Student: How does a binder cover a surface where greasy side chains lie among charged ones, without burying a charge unpaired? That is the problem at this largely helical site on BtrW, a serine/threonine-protein kinase from Ruminococcus.

The target is: MPIVCVDAVKENLPNVIEFATKTLGENADGKLIFELELICEEVFVNICNYAYGENVGKAEIEVSKLSDSIVIKFIDSGKKFNPLEIAEPNIHAPLEERSIGGLGIFMTKKLSDALSYERSNGKNIFTITKNF

The starting nanobody is: ELQLVESGGGLVQAGGSLTVSCAASGFPVDSVFTGWSRQAPGKERELVAGIFPSGWLYYADTVKGRFTISRDNAKNTLYLQMNSLKPEDTAMYYCARLDPEPTVDPPYKWYWGQGTQVTVSG

Here is the predicted structure of the unmutated complex.
Amino acid sequence: MPIVCVDAVKENLPNVIEFATKTLGENADGKLIFELELICEEVFVNICNYAYGENVGKAEIEVSKLSDSIVIKFIDSGKKFNPLEIAEPNIHAPLEERSIGGLGIFMTKKLSDALSYERSNGKNIFTITKNF
Amino acid sequence: ELQLVESGGGLVQAGGSLTVSCAASGFPVDSVFTGWSRQAPGKERELVAGIFPSGWLYYADTVKGRFTISRDNAKNTLYLQMNSLKPEDTAMYYCARLDPEPTVDPPYKWYWGQGTQVTVSG
């Protein structure tokens, strides 16, 4: 079961993305890779910004490649926070007035074929599934 | 007003190098995903390189190892260094910005400038 554990700092985003995309193999579709990069950017940076506040914590990334999909779990031991409970963006507001965090997680929801959140044993577990 | 102004295109021989640049205004270039797309006559627009707010770099397989994207946040400018150019790299090159867009599928929209022509001969 492929898993990587990194400090939850933005400088580790390259390690996270490389781990997830290497699991797909060298022949993976470029659009799939790009959309996964968008997802990883949003989810991991949210952990970096919000999970640990005053402390440096860890993020674990577990990747499973199934026959028709990839499943990525983002796991942290930070504050309880379910980003799926963020209100949907107001599409009638000017782009500059829209909530930045709400737009990013909204895009992540729409790019993913399945998305779930679980709080278990002091950990946030954020799971995405992307079909290919 | 959001603007993306490309420059630096031109005619270059195969195997040569060229750098194109994009002056961004109306937003910090490091606040959103920005990059370069290209479109040759009769072909679909292709994202060739990009840089995320975090600094993570995207490259299309067709340009990996030959193209390098960078940005200068102080000048609010995006660059694409193109090396080992091939005739198939001939295209209009557009500076691009990607924004989340809740009303479309896939849920993002591209904004781009007028483009700068790159022509690779031989």
């Amino acid at each position: 079961m492929p898993i990587v554990c990194v400090d939850a700092v933005k400088e580790n985003l390259p390690n996270v993305i490389e781990f997830a995309t290497k699991t797909l193999g060298e022949n993976a579709d470029g659009k799939l890779i790009f959309e996964l990069e968008l997802i990883c950017e949003e989810v991991f940076v949210n952990i970096c910004n919000y999970a640990y506040g005053e402390n440096v914590g860890k993020a674990e990334i577990e990747v499973s490649k199934l026959s028709d999909s990839i499943v990525i779990k983002f796991i942290d031991s930070g504050k309880k926070f379910n980003p799926l409970e963020i209100a949907e963006p107001n599409i009638h507001a000017p782009l500059e007035e829209r909530s930045i965090g709400g737009l990013g997680i909204f895009m992540t929801k729409k790019l993913s074929d399945a998305l779930s959140y679980e709080r278990s044993n002091g950990k946030n577990i954020f799971t995405i599934t992307k079909n290919f | 007003e959001l603007q993306l102004v490309e420059s630096g295109g031109g005619l270059v021989q195969a195997g040569g190098s060229l750098t194109v640049s994009c002056a961004a205004s109306g937003f910090p270039v490091d606040s959103v995903f920005t990059g370069w797309s290209r479109q040759a006559p009769g072909k679909e627009r292709e994202l060739v390189a990009g840089i995320f707010p975090s600094g993570w770099l995207y490259y299309a397989d067709t340009v990996k190892g030959r193209f390098t994207i960078s940005r200068d946040n102080a000048k609010n400018t995006l660059y694409l260094q193109m090396n080992s150019l091939k005739p198939e790299d001939t295209a209009m090159y557009y500076c691009a910005r990607l924004d989340p867009e809740p009303t479309v599928d896939p849920p993002y929209k591209w904004y781009w400038g007028q483009g700068t022509q790159v022509t690779v001969s031989g």

Tutor: All structures and rankings here come from computation, not from measurement. Numbering is sequential along each chain and follows no antibody scheme.

Student: What does the first trial, Thr103→Leu in the binder's CDR3, do?

Tutor: Predicted affinity is about unchanged. Threonine has no stable partner, and leucine reaches the target's Ile91 without evident benefit. The start remains the working design, on which the next replacement is made.

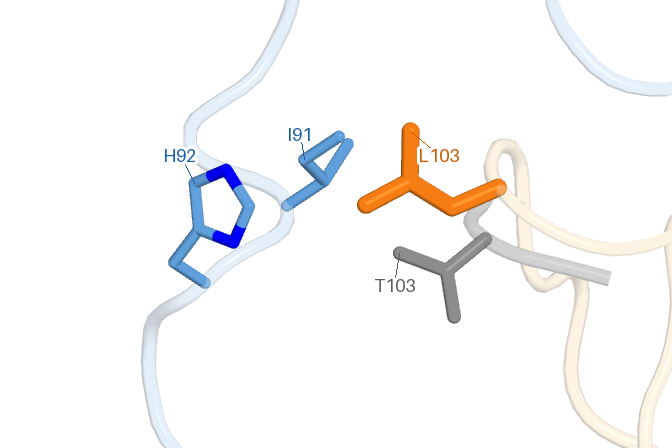
Thr103→Leu near target Ile91 and His92, with the old side chain gray, the new one orange and target residues blue. Throughout, dashed lines are the polar contacts of just the one model drawn; a bond that most other predictions lack is treated as absent in the text.

Student: And Trp56→Tyr, in CDR2?

Tutor: It is predicted to strengthen binding greatly, and joins the working design. Tryptophan rests on target Pro14 and Ile17. Tyrosine keeps both, adds Leu13 and Glu37, and hydrogen-bonds to that glutamate. The smaller ring may fit this patch better.

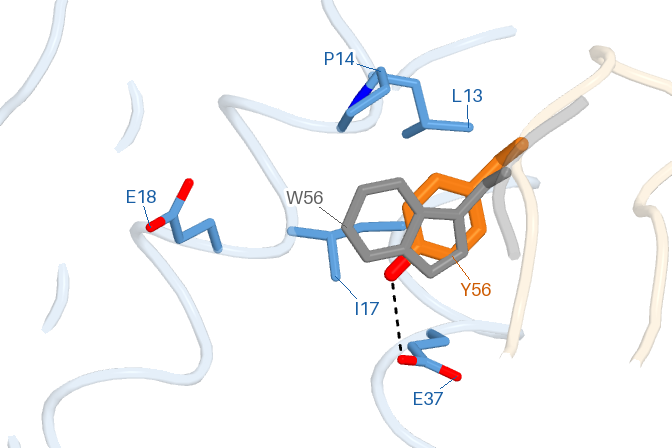
Trp56→Tyr beside target Leu13, Pro14, Ile17 and Glu37.

Student: What about Tyr56→Arg?

Tutor: That is a far poorer predicted binder, so tyrosine stays. Arginine retains target Pro14 and Ile17 and forms a salt bridge with Glu37, but loses Leu13. The binder's framework Leu47 also leaves target Phe34. A charge pair apparently cannot replace the ring here.

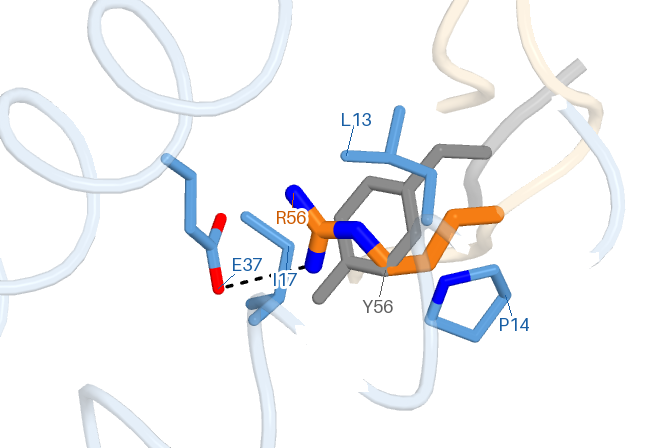
Tyr56→Arg with target Leu13, Pro14, Ile17 and Glu37.

Student: How does Phe52→Ile fare in the same loop?

Tutor: It ranks far lower and is set aside. Phenylalanine lies against target Glu37, Leu38 and Glu41, a stretch that a branched side chain may cover poorly. The variant cannot be placed reliably, so that explanation is tentative.

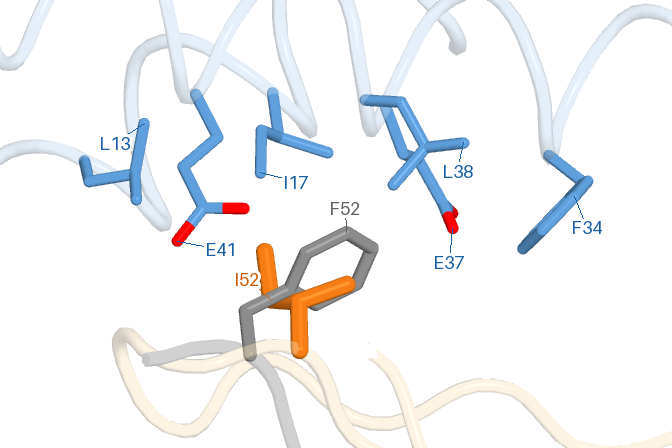
Phe52→Ile among target Phe34, Glu37, Leu38 and Glu41.

Student: What happens with Pro107→Gln in CDR3?

Tutor: The modelled interaction gets much weaker, and proline is kept. It sits against target Lys110 and Leu111, whereas the glutamine variant has no dependable placement. Proline's compact ring, its restraint of the backbone, or both may matter.

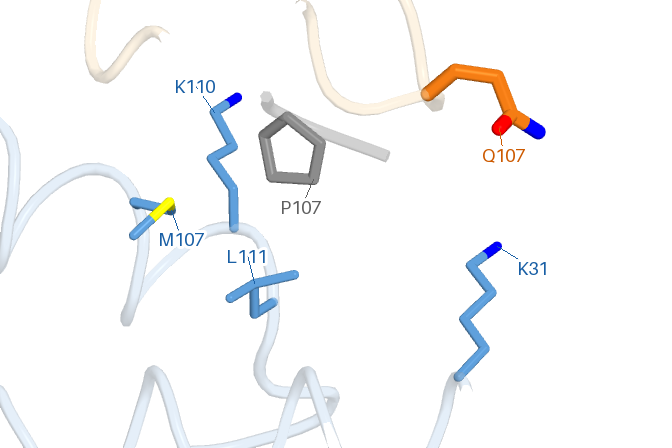
Pro107→Gln, laid onto the earlier design's pose, near target Lys110 and Leu111.

Student: And Tyr58→Arg, in CDR2?

Tutor: Predicted affinity is higher, and Arg58 is carried forward. Tyrosine only grazes target Phe34 and Glu37, while arginine lies against the first and forms a salt bridge with the second. Its hydrocarbon stem and charged tip plausibly suit this mixed surface. Target Phe34 also gains binder Phe52 as a partner and loses Leu47.

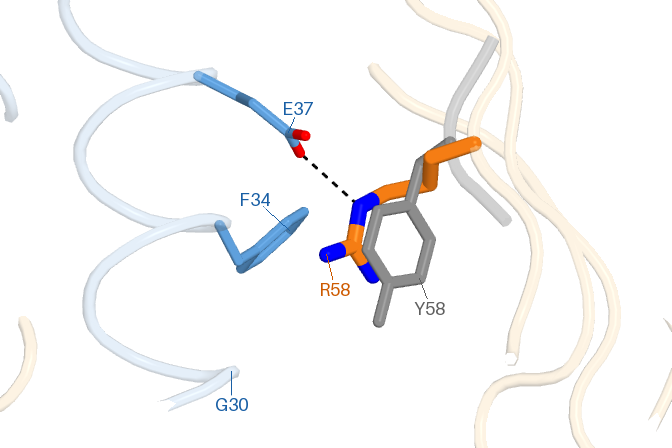
Tyr58→Arg beside target Gly30, Phe34 and Glu37.

Student: What does Glu101→Gly do in CDR3?

Tutor: It ranks about level and is not adopted. A salt bridge with target Arg98 gives way to faint contact with Arg98 and Phe106, and binder Pro102 loses target Ile91 and Phe106. The contacts do not explain why this costs so little.

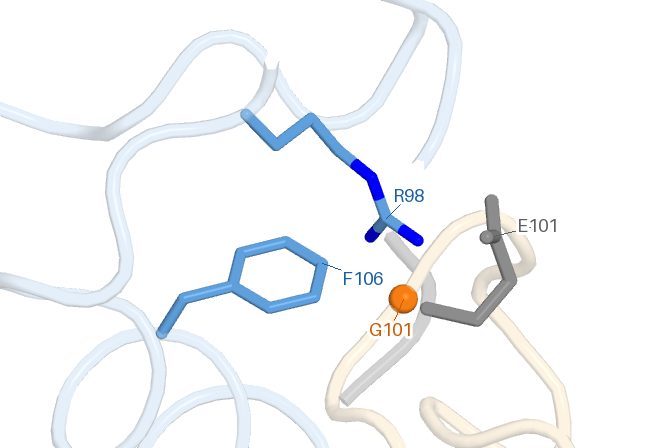
Glu101→Gly near target Arg98 and Phe106.

Student: Back in CDR2, what of Tyr56→Phe?

Tutor: Predicted binding holds steady, and tyrosine remains. Both rings meet target Pro14, Ile17 and Glu37, but phenylalanine lacks the hydrogen bond. This suggests that tyrosine's advantage over tryptophan owes more to ring fit than to its hydroxyl.

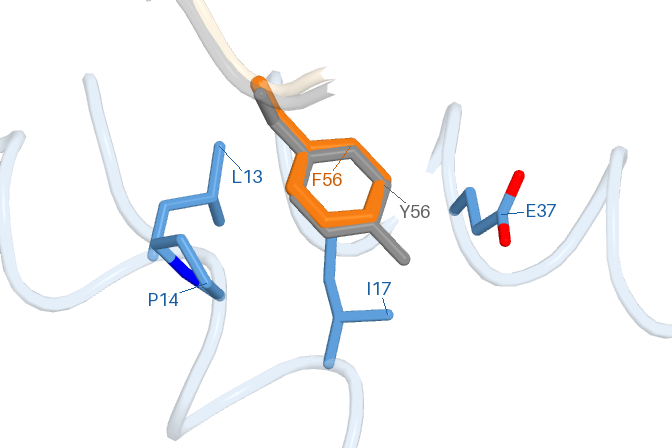
Tyr56→Phe with target Leu13, Pro14, Ile17 and Glu37.

Student: How about Ser31→Arg in CDR1?

Tutor: The modelled interaction is about as strong as before. Serine brushes target Ile100, and arginine makes fuller contact without earning a place in the working design.

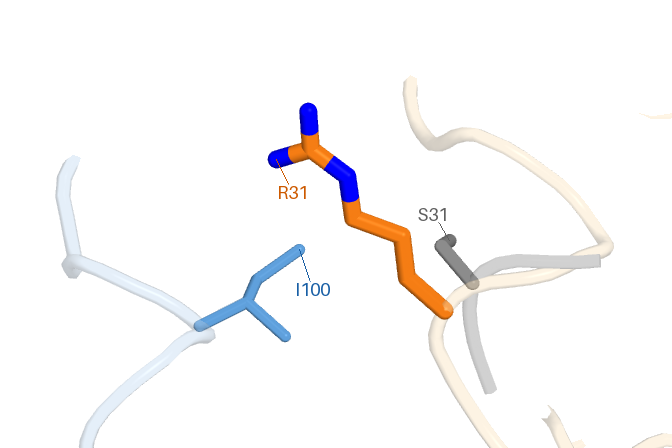
Ser31→Arg near target Ile100.

Student: And Ser31→Gln?

Tutor: It is a comparable predicted binder, so serine stays. Glutamine also settles against target Ile100, suggesting that extra reach brings little, with or without a charge.

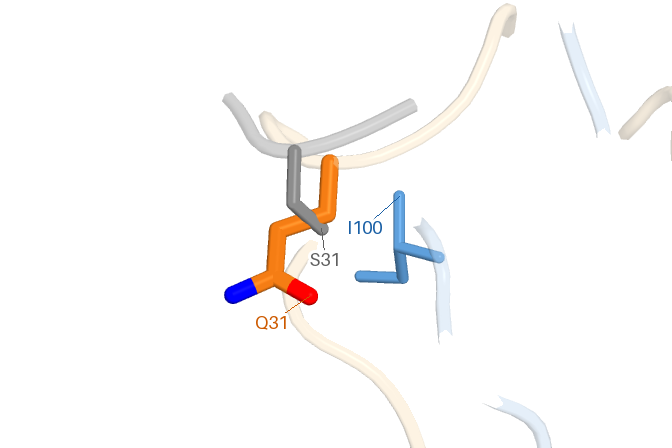
Ser31→Gln beside target Ile100.

Student: What comes of Pro100→Thr in CDR3?

Tutor: The ranking hardly moves, and proline is retained. Threonine keeps target Met107 and trades Leu103 for Phe106. Elsewhere, binder Arg58 adds packing against target Glu37, and binder Leu98 replaces Tyr108 against target Leu38. These shifts may offset one another.

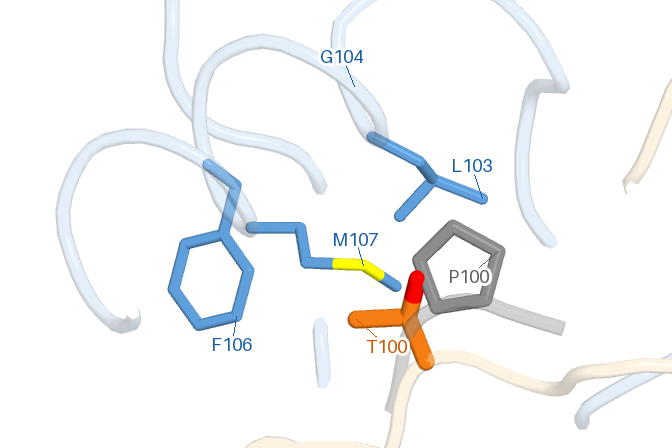
Pro100→Thr among target Leu103, Phe106 and Met107.

Student: And Tyr108→Lys, further along that loop?

Tutor: Predicted affinity is far lower, so it is dropped. Tyrosine hydrogen-bonds to target Glu35 and nestles against Glu35, Leu38 and Met107. Lysine finds no lasting partner, despite a charge that could complement the glutamate. Binder Leu98 picks up target Leu38, which seemingly cannot make up for the lost tyrosine.

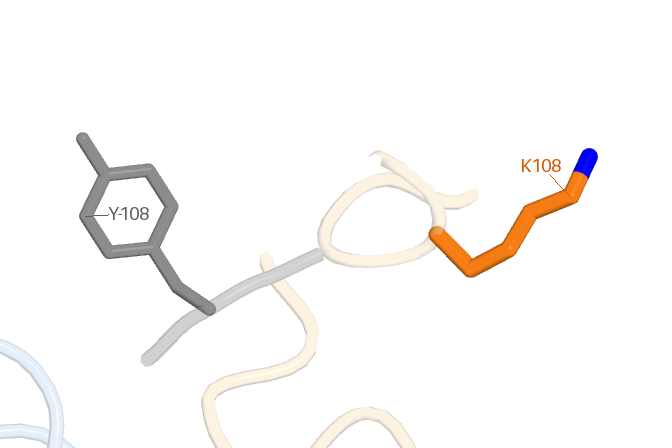
Tyr108→Lys, with the old binder laid onto the new pose.

Student: What does the trial of Ser31→Val in CDR1 show?

Tutor: Predicted binding is much the same, and serine stays again. Valine touches target Ile100 more fully, and binder Ser54 adds packing against target Glu41, with no clear return.

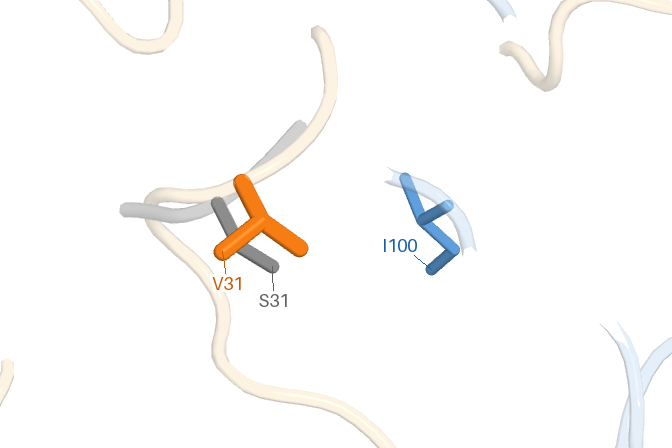
Ser31→Val next to target Ile100.

Student: And Phe33→Val, also in CDR1?

Tutor: This is a better predicted binder and becomes the working design. Phenylalanine contacts target Phe34, whereas valine merely skims Leu38. Other binder residues gain packing, however: Arg58 on target Glu37, Leu98 on target Leu38, and Tyr108 on target Phe34. Removing bulk may let them settle closer.

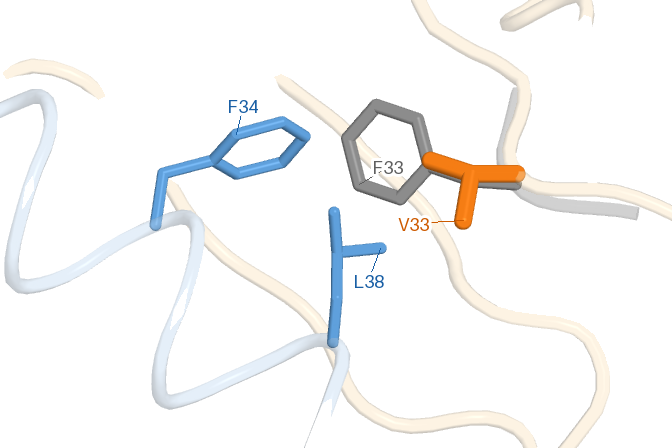
Phe33→Val near target Phe34 and Leu38.

Student: How does Pro106→Thr in CDR3 compare?

Tutor: It ranks about equally and is not kept. Proline's contact with target Lys31 goes, as do binder Pro102's contact with target Phe106 and binder Tyr108's hydrogen bond to target Glu35. In possible compensation, binder Leu98 and Pro100 reach target Met107 and Phe106 respectively, and binder Asp99 forms a salt bridge with target Arg98.

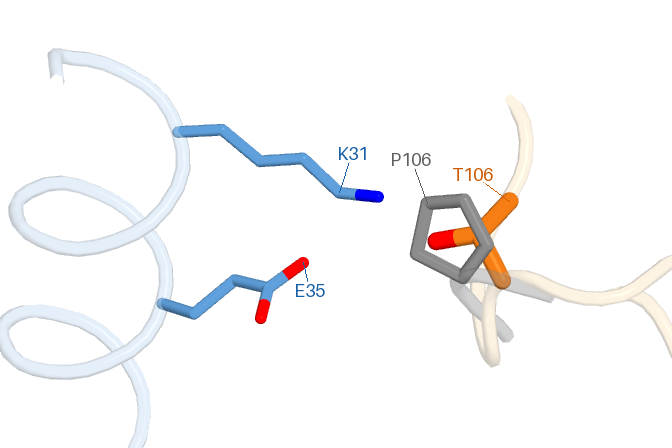
Pro106→Thr beside target Lys31 and Glu35.

Student: What about Tyr56→Val in CDR2?

Tutor: That replacement is predicted to weaken binding sharply, so tyrosine remains. Valine still meets target Leu13, Pro14 and Ile17, but loses Glu37 entirely. Since phenylalanine is tolerated, the missing ring probably matters more than the missing hydrogen bond. Binder Ser31 gains target Ile100, to no avail.

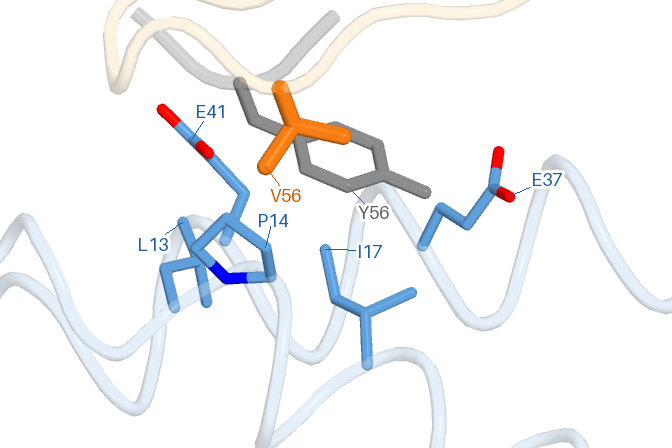
Tyr56→Val with target Leu13, Pro14, Ile17 and Glu37.

Student: And Trp110→Phe in CDR3?

Tutor: Modelled affinity is essentially unchanged, and tryptophan is retained. Either ring rests on target Phe34, so the smaller seems sufficient.

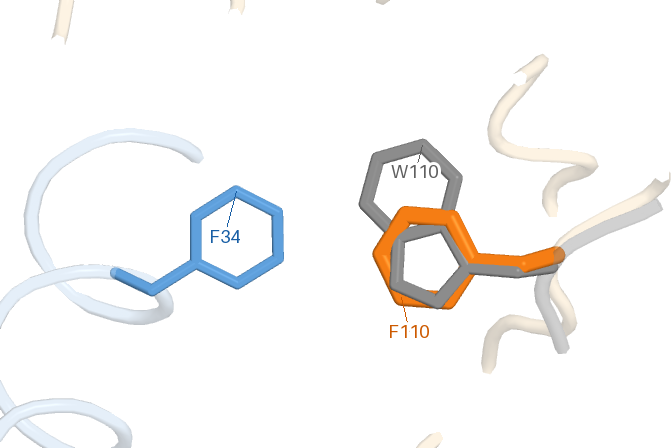
Trp110→Phe beside target Phe34.

Student: Which design ranks highest overall?

Tutor: The one carrying Trp56→Tyr, Tyr58→Arg and Phe33→Val. It is a far better predicted binder than the start, with a confidently modelled interface.

Its sequence is: ELQLVESGGGLVQAGGSLTVSCAASGFPVDSVVTGWSRQAPGKERELVAGIFPSGYLRYADTVKGRFTISRDNAKNTLYLQMNSLKPEDTAMYYCARLDPEPTVDPPYKWYWGQGTQVTVSG

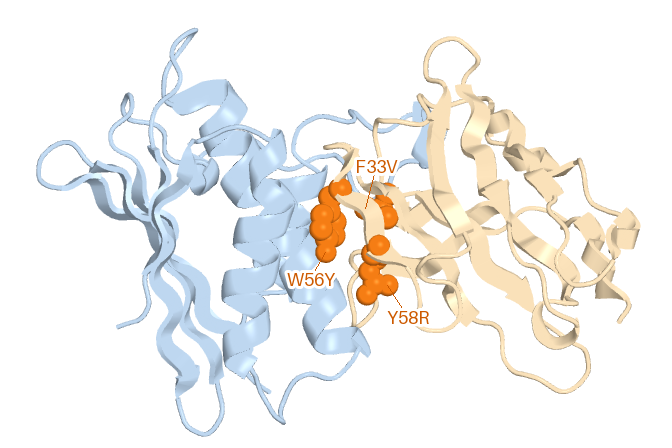
The whole final complex, with the target pale blue, the binder pale orange and side chains that differ from the start as orange spheres.

Student: So what does this target want from a binder?

Tutor: The predictions favor close packing around the target helix bearing Phe34 and Leu38, with polar partners for its glutamates. In the binder's CDR2, that means phenylalanine at 52, tyrosine or phenylalanine at 56, and arginine at 58 to pair with target Glu37. Binder Ser54 hydrogen-bonds to target Glu41, though no trial tests it.

In CDR3, they favor proline at 107 against target Lys110 and Leu111, and tyrosine at 108 beside target Glu35. Either tested ring serves at binder position 110, and compact valine is preferred to phenylalanine at 33. The replacements tried at 31, 100, 101, 103 and 106 make little difference, so an added contact alone promises no gain.

The predictions argue against tryptophan, arginine or valine at 56, isoleucine at 52, glutamine at 107 and lysine at 108. Positive charge appears useful where it replaces a loosely engaged side chain beside a glutamate, but not where it displaces a well-seated ring.